# Side-chain substitutions in an antibody Fv modelled against a YlmC/YmxH family sporulation protein

The surface covered by the binder, on a YlmC/YmxH family sporulation protein from Eubacteriales, combined strands and loops. It offered a patch of aliphatic side chains, several acidic and polar groups, and a histidine-bearing segment near the C-terminus.

Target sequence: MERFSTLREKQVINICDGKCIGHVFDLVLDCHCGAVCALVVPGCSRLRSYLFGGGEDVVIPWNKVVKIGEDVILVELDHHTPMR

Starting antibody Fv: VH: QVQLVQSGAEVKKPGSSVKVSCKASGGQIYVQAVGWVRQAPGQGLEWVGSVLSILEQENYARKFQGRVTITADKSSNIAYMELTSLRFEDTAVYYCARARVYRKSNSLSYLFAEMAVWGQGTTVTVSS VL: QSALTQPPSASGSPGQSVTISCTGTYNDIGRNNYVSWYQQHAGKVPKLMIFEVNKRPSGVPDRFSGSKSGNTASLTVSGLQAEDEADYYCSSLDENLDEGVFGGGTKLTVL

Predicted starting complex, target first:
């Protein structure tokens, strides 16, 4: 059981290379069933803090989340196709 | 180039054990795949094993099965390779390296390759 | 440990191209695209030159290129320079054994 506030505090880490992608900024929900469909992480982390643009966000489908740990959210991103 | 710093050279007797450390900086070793590769004097590279600690995934070369254990300590950010029942042919330079993680074809398990970041190596000499 | 087969040596003159082969089986080279190439100068740690068959890490000159056909991978070094004199190792994943594998290495001499 995770609150969105605690979820946002975790580092999002790509399992493939161990690199931090950032922190969860937003969620994509299926309003029909209330399910979480994706995590949204800012694509350009420094630039994102100054802008309200959504076009550079990394959208991570829920089926790419491998583990939600105490300090990290481990995701599996394809190194050939960056998430957008 | 100092992201993985290994422990110093060791001289061991046959039948004993060695535990080589590999301290990571600039990242969390617990969430990264760590591989170990050795090179005997005048010889080529030989894969020993790899571990991704957060998922408890580990692969060891069959040659070392039963004698090698690779671990990582989250709090200290140090990975270890322990090799037991040492033989003269275990004399080598042992490298730790950060590997990339790949999903095994048609499986939910993982494989580890593409070692982009290497420690400086630890010389282990087995002699009587 | 399974072995990928490499020629023990290769040579070329400055400015020429040299290709180093790496032959394995279906299970380690044929079925996947995780072939890597490492350069090792005498007394130094290995350096990743090529990954995923034909990709270069940042900082590796584009005169280093990789390819694969069937169970054989190749590293081509064009525009040979003296600094390219080193040992070169191919590597892949054996998906049957769940092991990393290395080739025996090729000593590249620049004449």
């Amino acid at each position: 059981m995770e609150r969105f506030s605690t979820l946002r505090e975790k580092q999002v880490i790509n399992i493939c290379d161990g690199k931090c992608i950032g922190h969860v900024f937003d969620l994509v929900l299926d309003c029909h069933c209330g399910a979480v469909c994706a995590l949204v992480v800012p694509g350009c982390s420094r630039l994102r803090s100054y802008l309200f643009g959504g076009g550079e966000d990394v959208v991570i489908p829920w089926n790419k989340v491998v583990k939600i740990g105490e300090d990290v959210i481990l995701v599996e991103l394809d190194h050939h196709t960056p998430m957008r | 180039q100092v992201q993985l710093v290994q422990s110093g050279a060791e001289v061991k007797k046959p039948g004993s054990s060695v535990k080589v450390s590999c301290k990571a900086s600039g990242g969390q070793i617990y969430v990264q795949a760590v591989g170990w590769v050795r090179q005997a004097p005048g010889q080529g590279l030989e894969w020993v094993g790899s571990v991704l600690s957060i998922l408890e995934q580990e692969n060891y070369a069959r040659k070392f099965q039963g004698r090698v254990t690779i671990t990582a300590d989250k709090s200290s950010n140090i990975a270890y390779m322990e090799l037991t029942s040492l033989r003269f042919e275990d004399t080598a330079v042992y490298y730790c390296a950060r590997a990339r993680v790949y999903r095994k074809s048609n499986s939910l398990s993982y494989l580890f390759a593409e070692m982009a970041v290497w420690g400086q190596g630890t010389t282990v000499t087995v002699s009587s | 440990q399974s072995a990928l087969t490499q020629p023990p040596s290769a040579s070329g003159s400055p400015g020429q191209s040299v290709t180093i082969s790496c032959t394995g089986t279906y299970n380690d080279i044929g079925r996947n695209n995780y072939v890597s190439w490492y350069q090792q100068h005498a007394g130094k740690v290995p350096k990743l030159m090529i990954f995923e068959v034909n990709k270069r890490p940042s900082g590796v000159p584009d005169r280093f290129s990789g390819s694969k056909s069937g169970n054989t991978a190749s590293l081509t070094v064009s525009g040979l320079q003296a600094e390219d004199e080193a040992d070169y190792y191919c590597s892949s994943l054996d998906e049957n054994l769940d092991e990393g594998v290395f080739g025996g290495g090729t000593k590249l001499t620049v004449l």

All structures were computed, and the effect of each substitution was judged from the predicted interface rather than measured. Binder residues carry the prefix H: or L: for the heavy or light chain, and target residues carry none. Numbering is sequential along each chain and follows no antibody convention.

In the starting model, H:Val31, H:Leu52, H:Ile54, H:Leu55, H:Val101 and H:Tyr110 covered the aliphatic patch around Ile13, Ile15 and Leu74. H:Lys74 formed a salt bridge with Asp71, and H:Arg103 another with Glu76. Each mutant was built from, and compared with, the working design, meaning the best sequence up to that point.

1. Carrying H:Leu55Phe and H:Tyr102Gly, the complex was predicted to be far less stable than the starting one, which was retained. H:Leu55 had lain against Ile15, Val66, Lys67 and Leu74, whereas H:Tyr102 only grazed His79. The mutant could not be placed reliably on the target. A phenyl ring may have been too bulky for the patch, or glycine may have loosened CDR-H3.

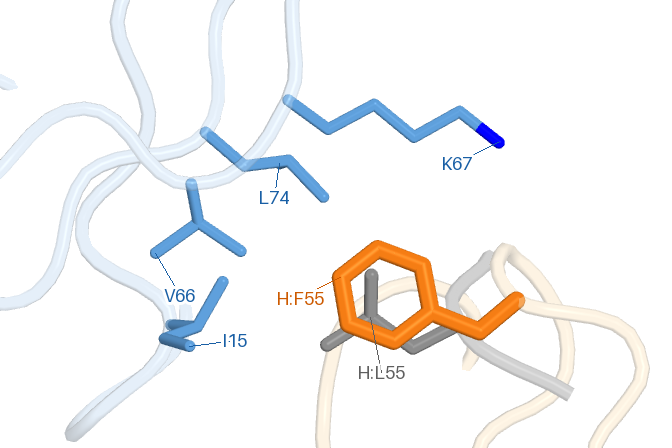
H:Leu55Phe beside Ile15, Val66, Lys67 and Leu74, with the old side chain gray, the new one orange and target residues blue. Here and below, any dashes link polar atoms that lie close in one sampled model; only those that persist from model to model count as bonds in the text.

2. With H:Val31Gly and H:Val101Phe in place, the binder was expected to bind far worse, and the pair was dropped. H:Val31 had covered Ile13, while H:Val101 rested on Ile15 and Cys16 and shared a main-chain hydrogen bond with the latter. No dependable arrangement emerged. Glycine presumably gave up nonpolar contact, and phenylalanine may have crowded the paired backbones.

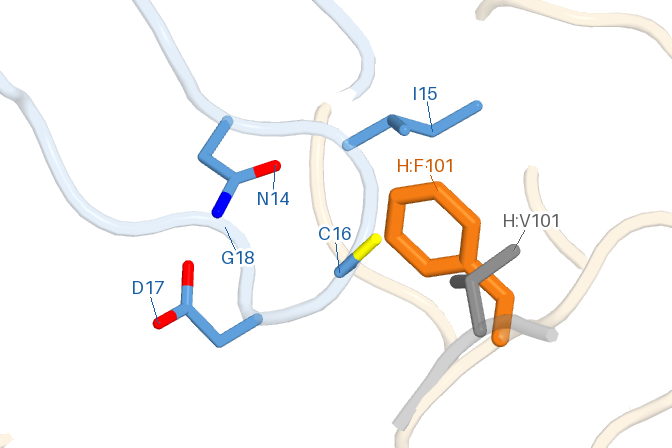
H:Val101Phe, superimposed on the earlier design's pose, with target residues Asn14 to Gly18.

3. H:Ile54Val with L:Glu52Thr greatly impaired predicted binding, and neither was kept. H:Ile54 had touched Leu74 and made a backbone hydrogen bond to Lys67, and L:Glu52 had hydrogen-bonded to His79. Both replacements were shorter and may have fallen short of these partners, although the mutant's position was too uncertain to show this.

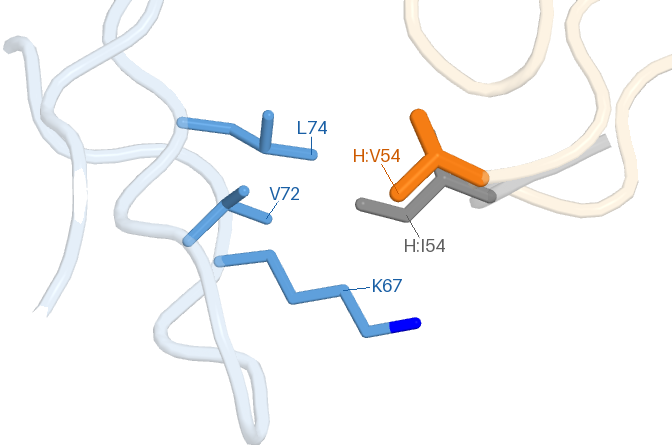
H:Ile54Val with Lys67, Val72 and Leu74.

4. The modelled interaction of the H:Gln28Arg, H:Tyr110Trp mutant gained strength, and it became the working design. H:Arg28 preserved the hydrogen bond to Gln11 and added a salt bridge to Asp71. H:Trp110 gave up the tyrosine's hydrogen bond to Glu76 but spread across Ile15, Val66 and Glu76, while H:Leu55 lost its contact with Ile15 and Val66. Charge pairing and the broader ring were both plausible sources of the gain.

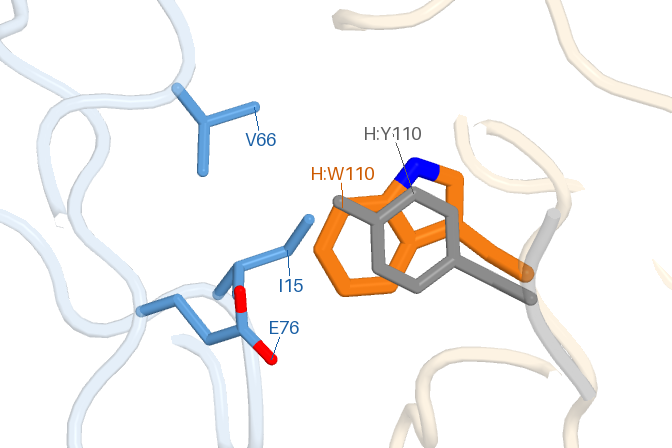
H:Tyr110Trp with Ile15, Val66 and Glu76.

5. Once H:Leu55Ile and L:Arg31Lys were made, recognition of the target was predicted to improve, and both were carried forward. H:Leu55 had by then been leaning on Leu74, whereas the β-branched isoleucine met Ile15. Neither residue at L:31 made lasting contact with the target, so repacking at H:55 seemed the likelier cause, though it was not tested alone.

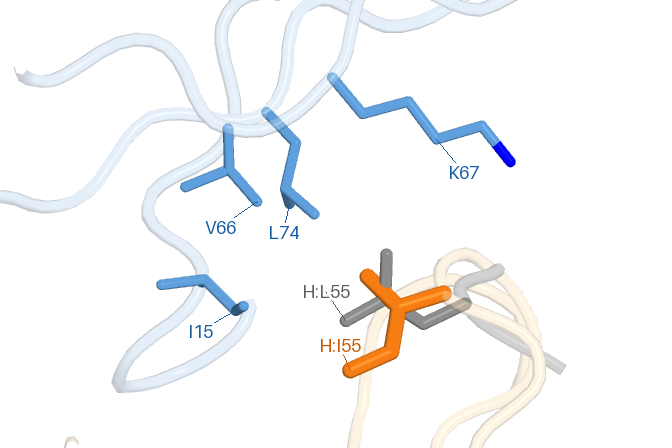
H:Leu55Ile with Ile15, Val66, Lys67 and Leu74.

6. With H:Ile54Leu, H:Arg100Tyr, L:Glu52Asp and L:Ser58Arg, the target was expected to be held far more weakly, and the set was discarded. H:Leu54 preserved the contacts with Lys67, Val72 and Leu74. H:Arg100 had hydrogen-bonded to the His79 backbone and lain against Met83, whereas tyrosine simply rested on Asp17 and His79. L:Asp52 met His80, and L:Arg58 found no stable partner. The binder also shifted, and H:Val31 parted from Val72. Losing the arginine's hydrogen bond may have contributed.

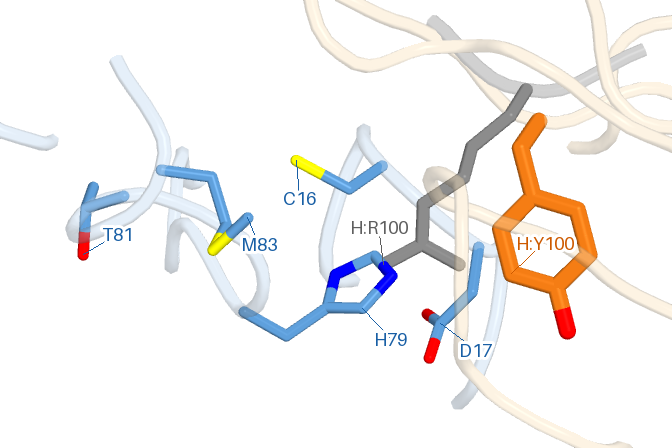
H:Arg100Tyr with Cys16, Asp17, His79, Thr81 and Met83.

7. Carrying H:Leu52Tyr and H:Ile54Leu, the computed complex appeared far less stable, leaving the working design unchanged. H:Leu52 had covered Ile15, and H:Ile54 had covered Val72 and Leu74. No trustworthy binding geometry was obtained. Since leucine had preserved the local contacts in mutant 6, the larger, more polar tyrosine was a reasonable suspect, but both mutants containing H:Leu54 fared badly.

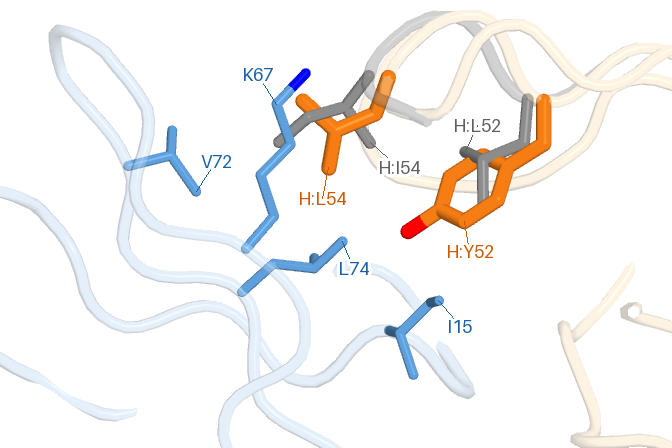
H:Ile54Leu and H:Leu52Tyr, superimposed on the earlier design's pose, with Ile15, Lys67, Val72 and Leu74.

8. With H:Ile55Thr and L:Ser58Asn in place, the binder was predicted to bind worse, and the pair was set aside. Isoleucine had sat against Ile15, but threonine only brushed Ile15 and Leu74. L:58 exchanged a marginal contact with Arg84 for another with Pro82. Threonine is also β-branched, which suggested that H:55 needed nonpolar bulk and that branching alone did not suffice.

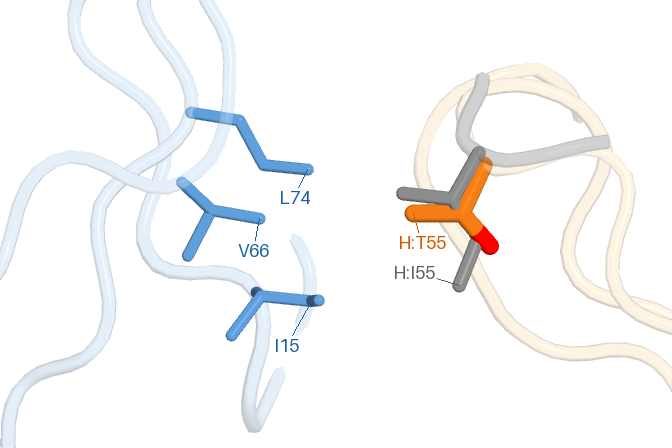
H:Ile55Thr with Ile15, Val66 and Leu74.

9. The combination of H:Arg100Tyr, H:Arg103Lys, H:Trp110Pro and L:Ser58Thr severely impaired modelled binding and was rejected. It altered the residues that had bonded to the His79 backbone, paired with Glu76 and covered Ile15 and Val66. Lysine kept the charge at H:103, but proline removed the indole and could have distorted the loop. Without a credible model of the complex, these effects remained conjectural.

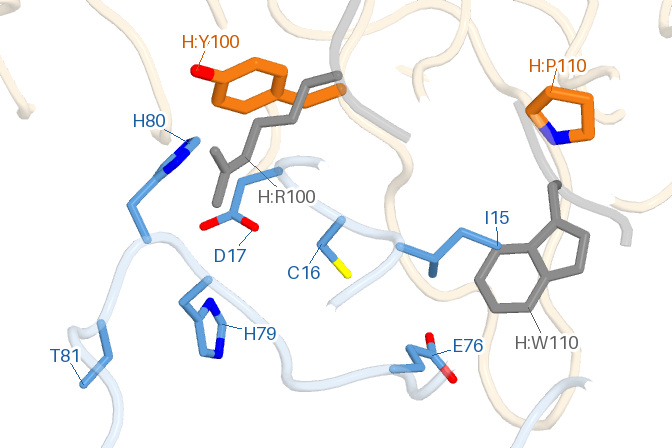
H:Arg100Tyr and H:Trp110Pro with target residues including Ile15, Asp17, Glu76 and His79.

10. The predicted interaction of the H:Arg98Asn, H:Ser105Glu mutant kept about the strength of the working design, which it did not replace. Asparagine lost the contact that H:Arg98 had made with Met83, and neither residue at H:105 engaged the target. That contact with Met83 therefore seemed dispensable.

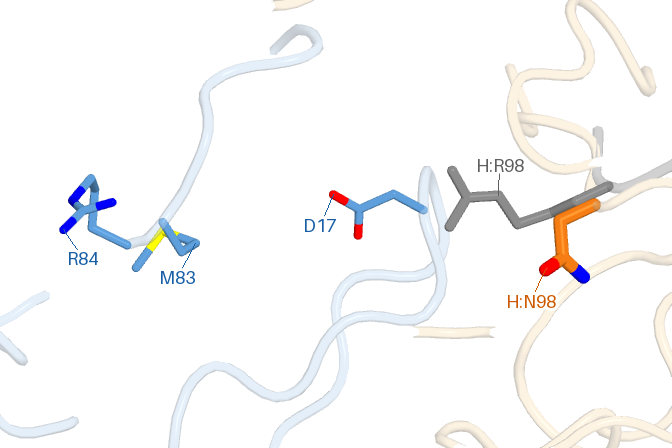
H:Arg98Asn with Asp17, Met83 and Arg84.

11. When H:Arg28Gln and H:Trp110Tyr were made, recognition was predicted to deteriorate, so arginine and tryptophan stayed. Glutamine hydrogen-bonded to Gln11 but lacked the salt bridge to Asp71. Tyrosine kept Ile15 and regained its hydrogen bond to Glu76, yet no longer reached Val66. This reversal agreed with mutant 4, again without separating the two positions.

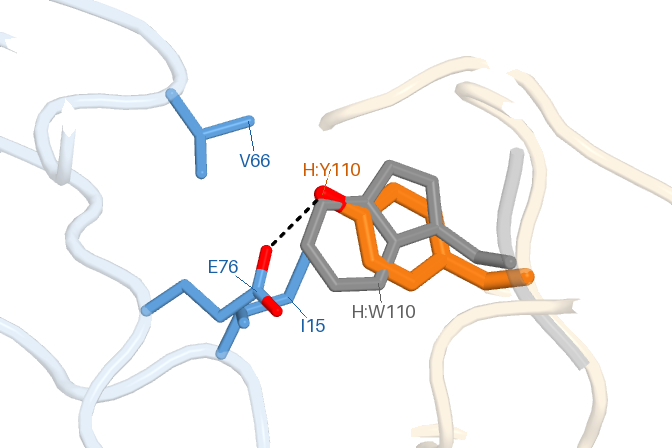
H:Trp110Tyr with Ile15, Val66 and Glu76.

12. With H:Ser109Tyr, H:Trp110Gly, H:Glu114Thr and L:Gly100Thr, the target was expected to be held far more weakly, and none was adopted. Of the original residues, only H:Trp110 had made substantial contact, with Ile15, Val66 and Glu76. Removing its ring was the simplest explanation, although the mutant's placement was unresolved and the other substitutions might have reshaped the loops.

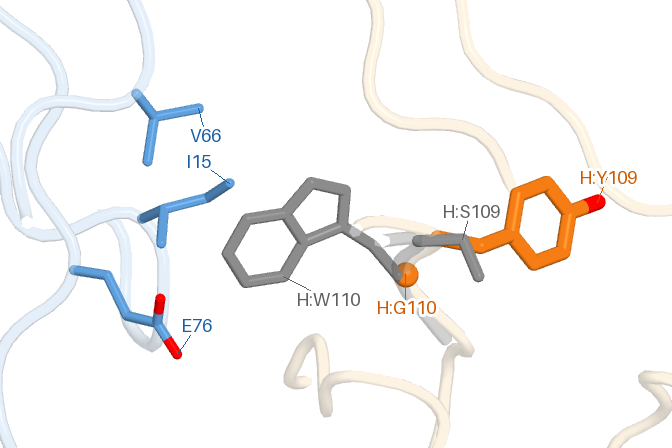
H:Trp110Gly and H:Ser109Tyr, superimposed on the earlier design's pose, with Ile15, Val66 and Glu76.

13. Carrying H:Arg28Gln and H:Arg100Gly, the modelled complex appeared less stable, and the working design stood. Glutamine bonded to Gln11 without bridging to Asp71, while glycine lost His79 and Met83 and merely skimmed Cys16. H:Val31 also left Val72. New contacts with Pro82, from H:Glu114, H:Ala116 and L:Leu48, apparently did not make up for these losses.

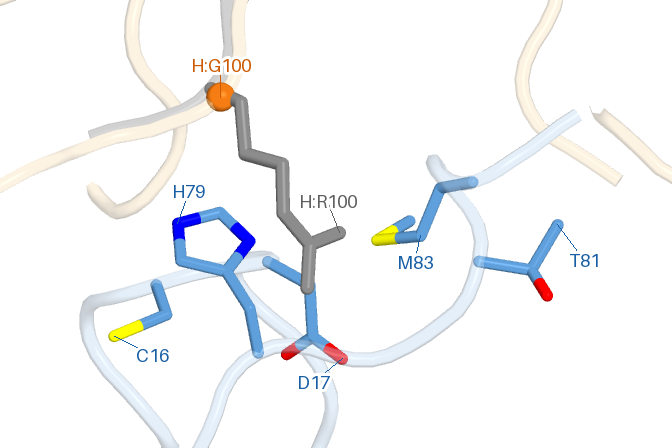
H:Arg100Gly with Cys16, Asp17, His79, Thr81 and Met83.

14. With H:Leu52His, H:Ala99Phe, L:Arg56Ser and L:Ser58Arg in place, the binder was predicted to bind worse, and the set was not kept. Leucine had pressed against Ile15, whereas the more polar histidine scarcely reached Ile15 or Leu74. The other positions had at most glancing contacts before and after. H:Arg103 gained packing against Glu76 and L:Leu48 against Met83, but H:Val31 lost Val72. Poorer coverage of the aliphatic patch offered a likely explanation.

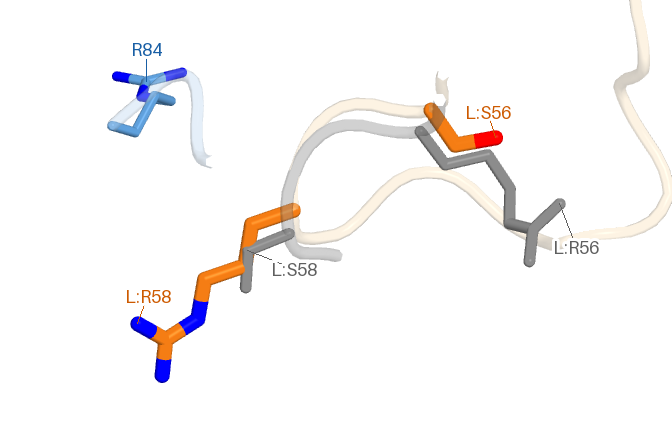
L:Ser58Arg and L:Arg56Ser with Arg84 of the target.

15. Together, H:Val34Ile, H:Ser105Glu, H:Leu108Asp and H:Ser109Tyr improved predicted binding and entered the working design. None of these positions consistently touched the target before or after, so their own contacts did not explain the result. Elsewhere, H:Gln32 gained a hydrogen bond to the Gly18 backbone, perhaps through a small adjustment of the loops.

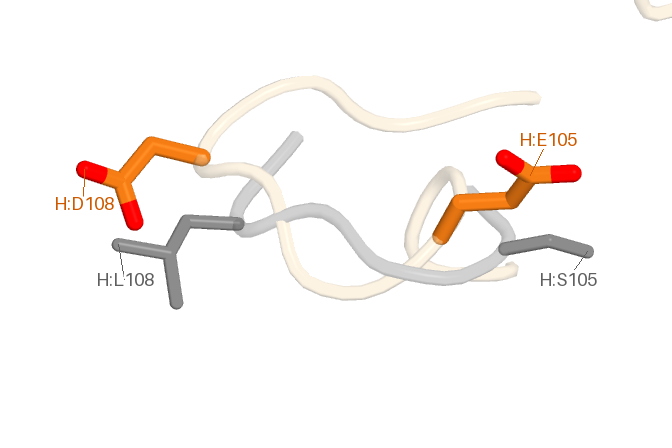
H:Ser105Glu and H:Leu108Asp, with no target residue near enough to be drawn.

Mutant 15 was the best design overall, combining the substitutions of mutants 4, 5 and 15. It was predicted to bind far better than the starting Fv, although its interface was modelled with only moderate confidence.

Final antibody Fv: VH: QVQLVQSGAEVKKPGSSVKVSCKASGGRIYVQAIGWVRQAPGQGLEWVGSVLSIIEQENYARKFQGRVTITADKSSNIAYMELTSLRFEDTAVYYCARARVYRKENSDYWLFAEMAVWGQGTTVTVSS VL: QSALTQPPSASGSPGQSVTISCTGTYNDIGKNNYVSWYQQHAGKVPKLMIFEVNKRPSGVPDRFSGSKSGNTASLTVSGLQAEDEADYYCSSLDENLDEGVFGGGTKLTVL

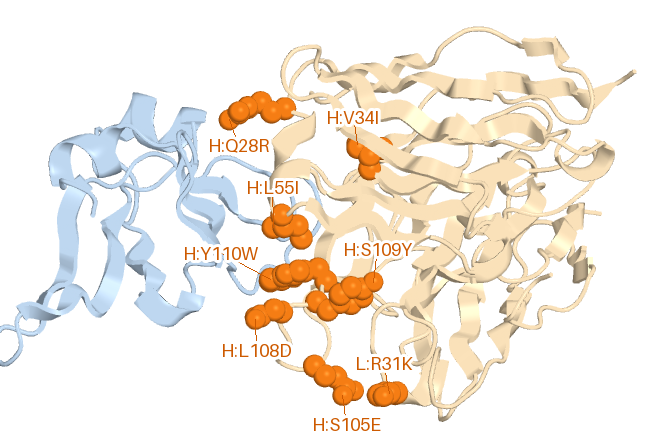
The whole final complex, with the target pale blue, the binder pale orange and side chains that differ from the start as orange spheres.

The predictions favored a binder that covered the aliphatic patch with its heavy chain. The preferred residues were leucine at H:52 and isoleucine at H:55 against Ile15, isoleucine at H:54 against Val72 and Leu74, and tryptophan at H:110 across Ile15, Val66 and Glu76. Compact valines at H:31 and H:101 covered Ile13 and the Ile15–Cys16 segment, and backbone hydrogen bonds joined H:54 to Lys67 and H:101 to Cys16. Around this core, the favored models placed long basic side chains: H:Arg28 and H:Lys74 at Asp71, H:Arg103 at Glu76, and H:Arg100 at the His79 backbone.

Because substitutions were always made in groups, each preference remained an inference. With that reservation, the predictions argued against aromatic or polar replacements at H:52 and H:55, and against even conservative changes at H:54. They also disfavored glycine at H:31, a bulky ring at H:101, smaller residues at H:110, and loss of the arginines at H:28 and H:100.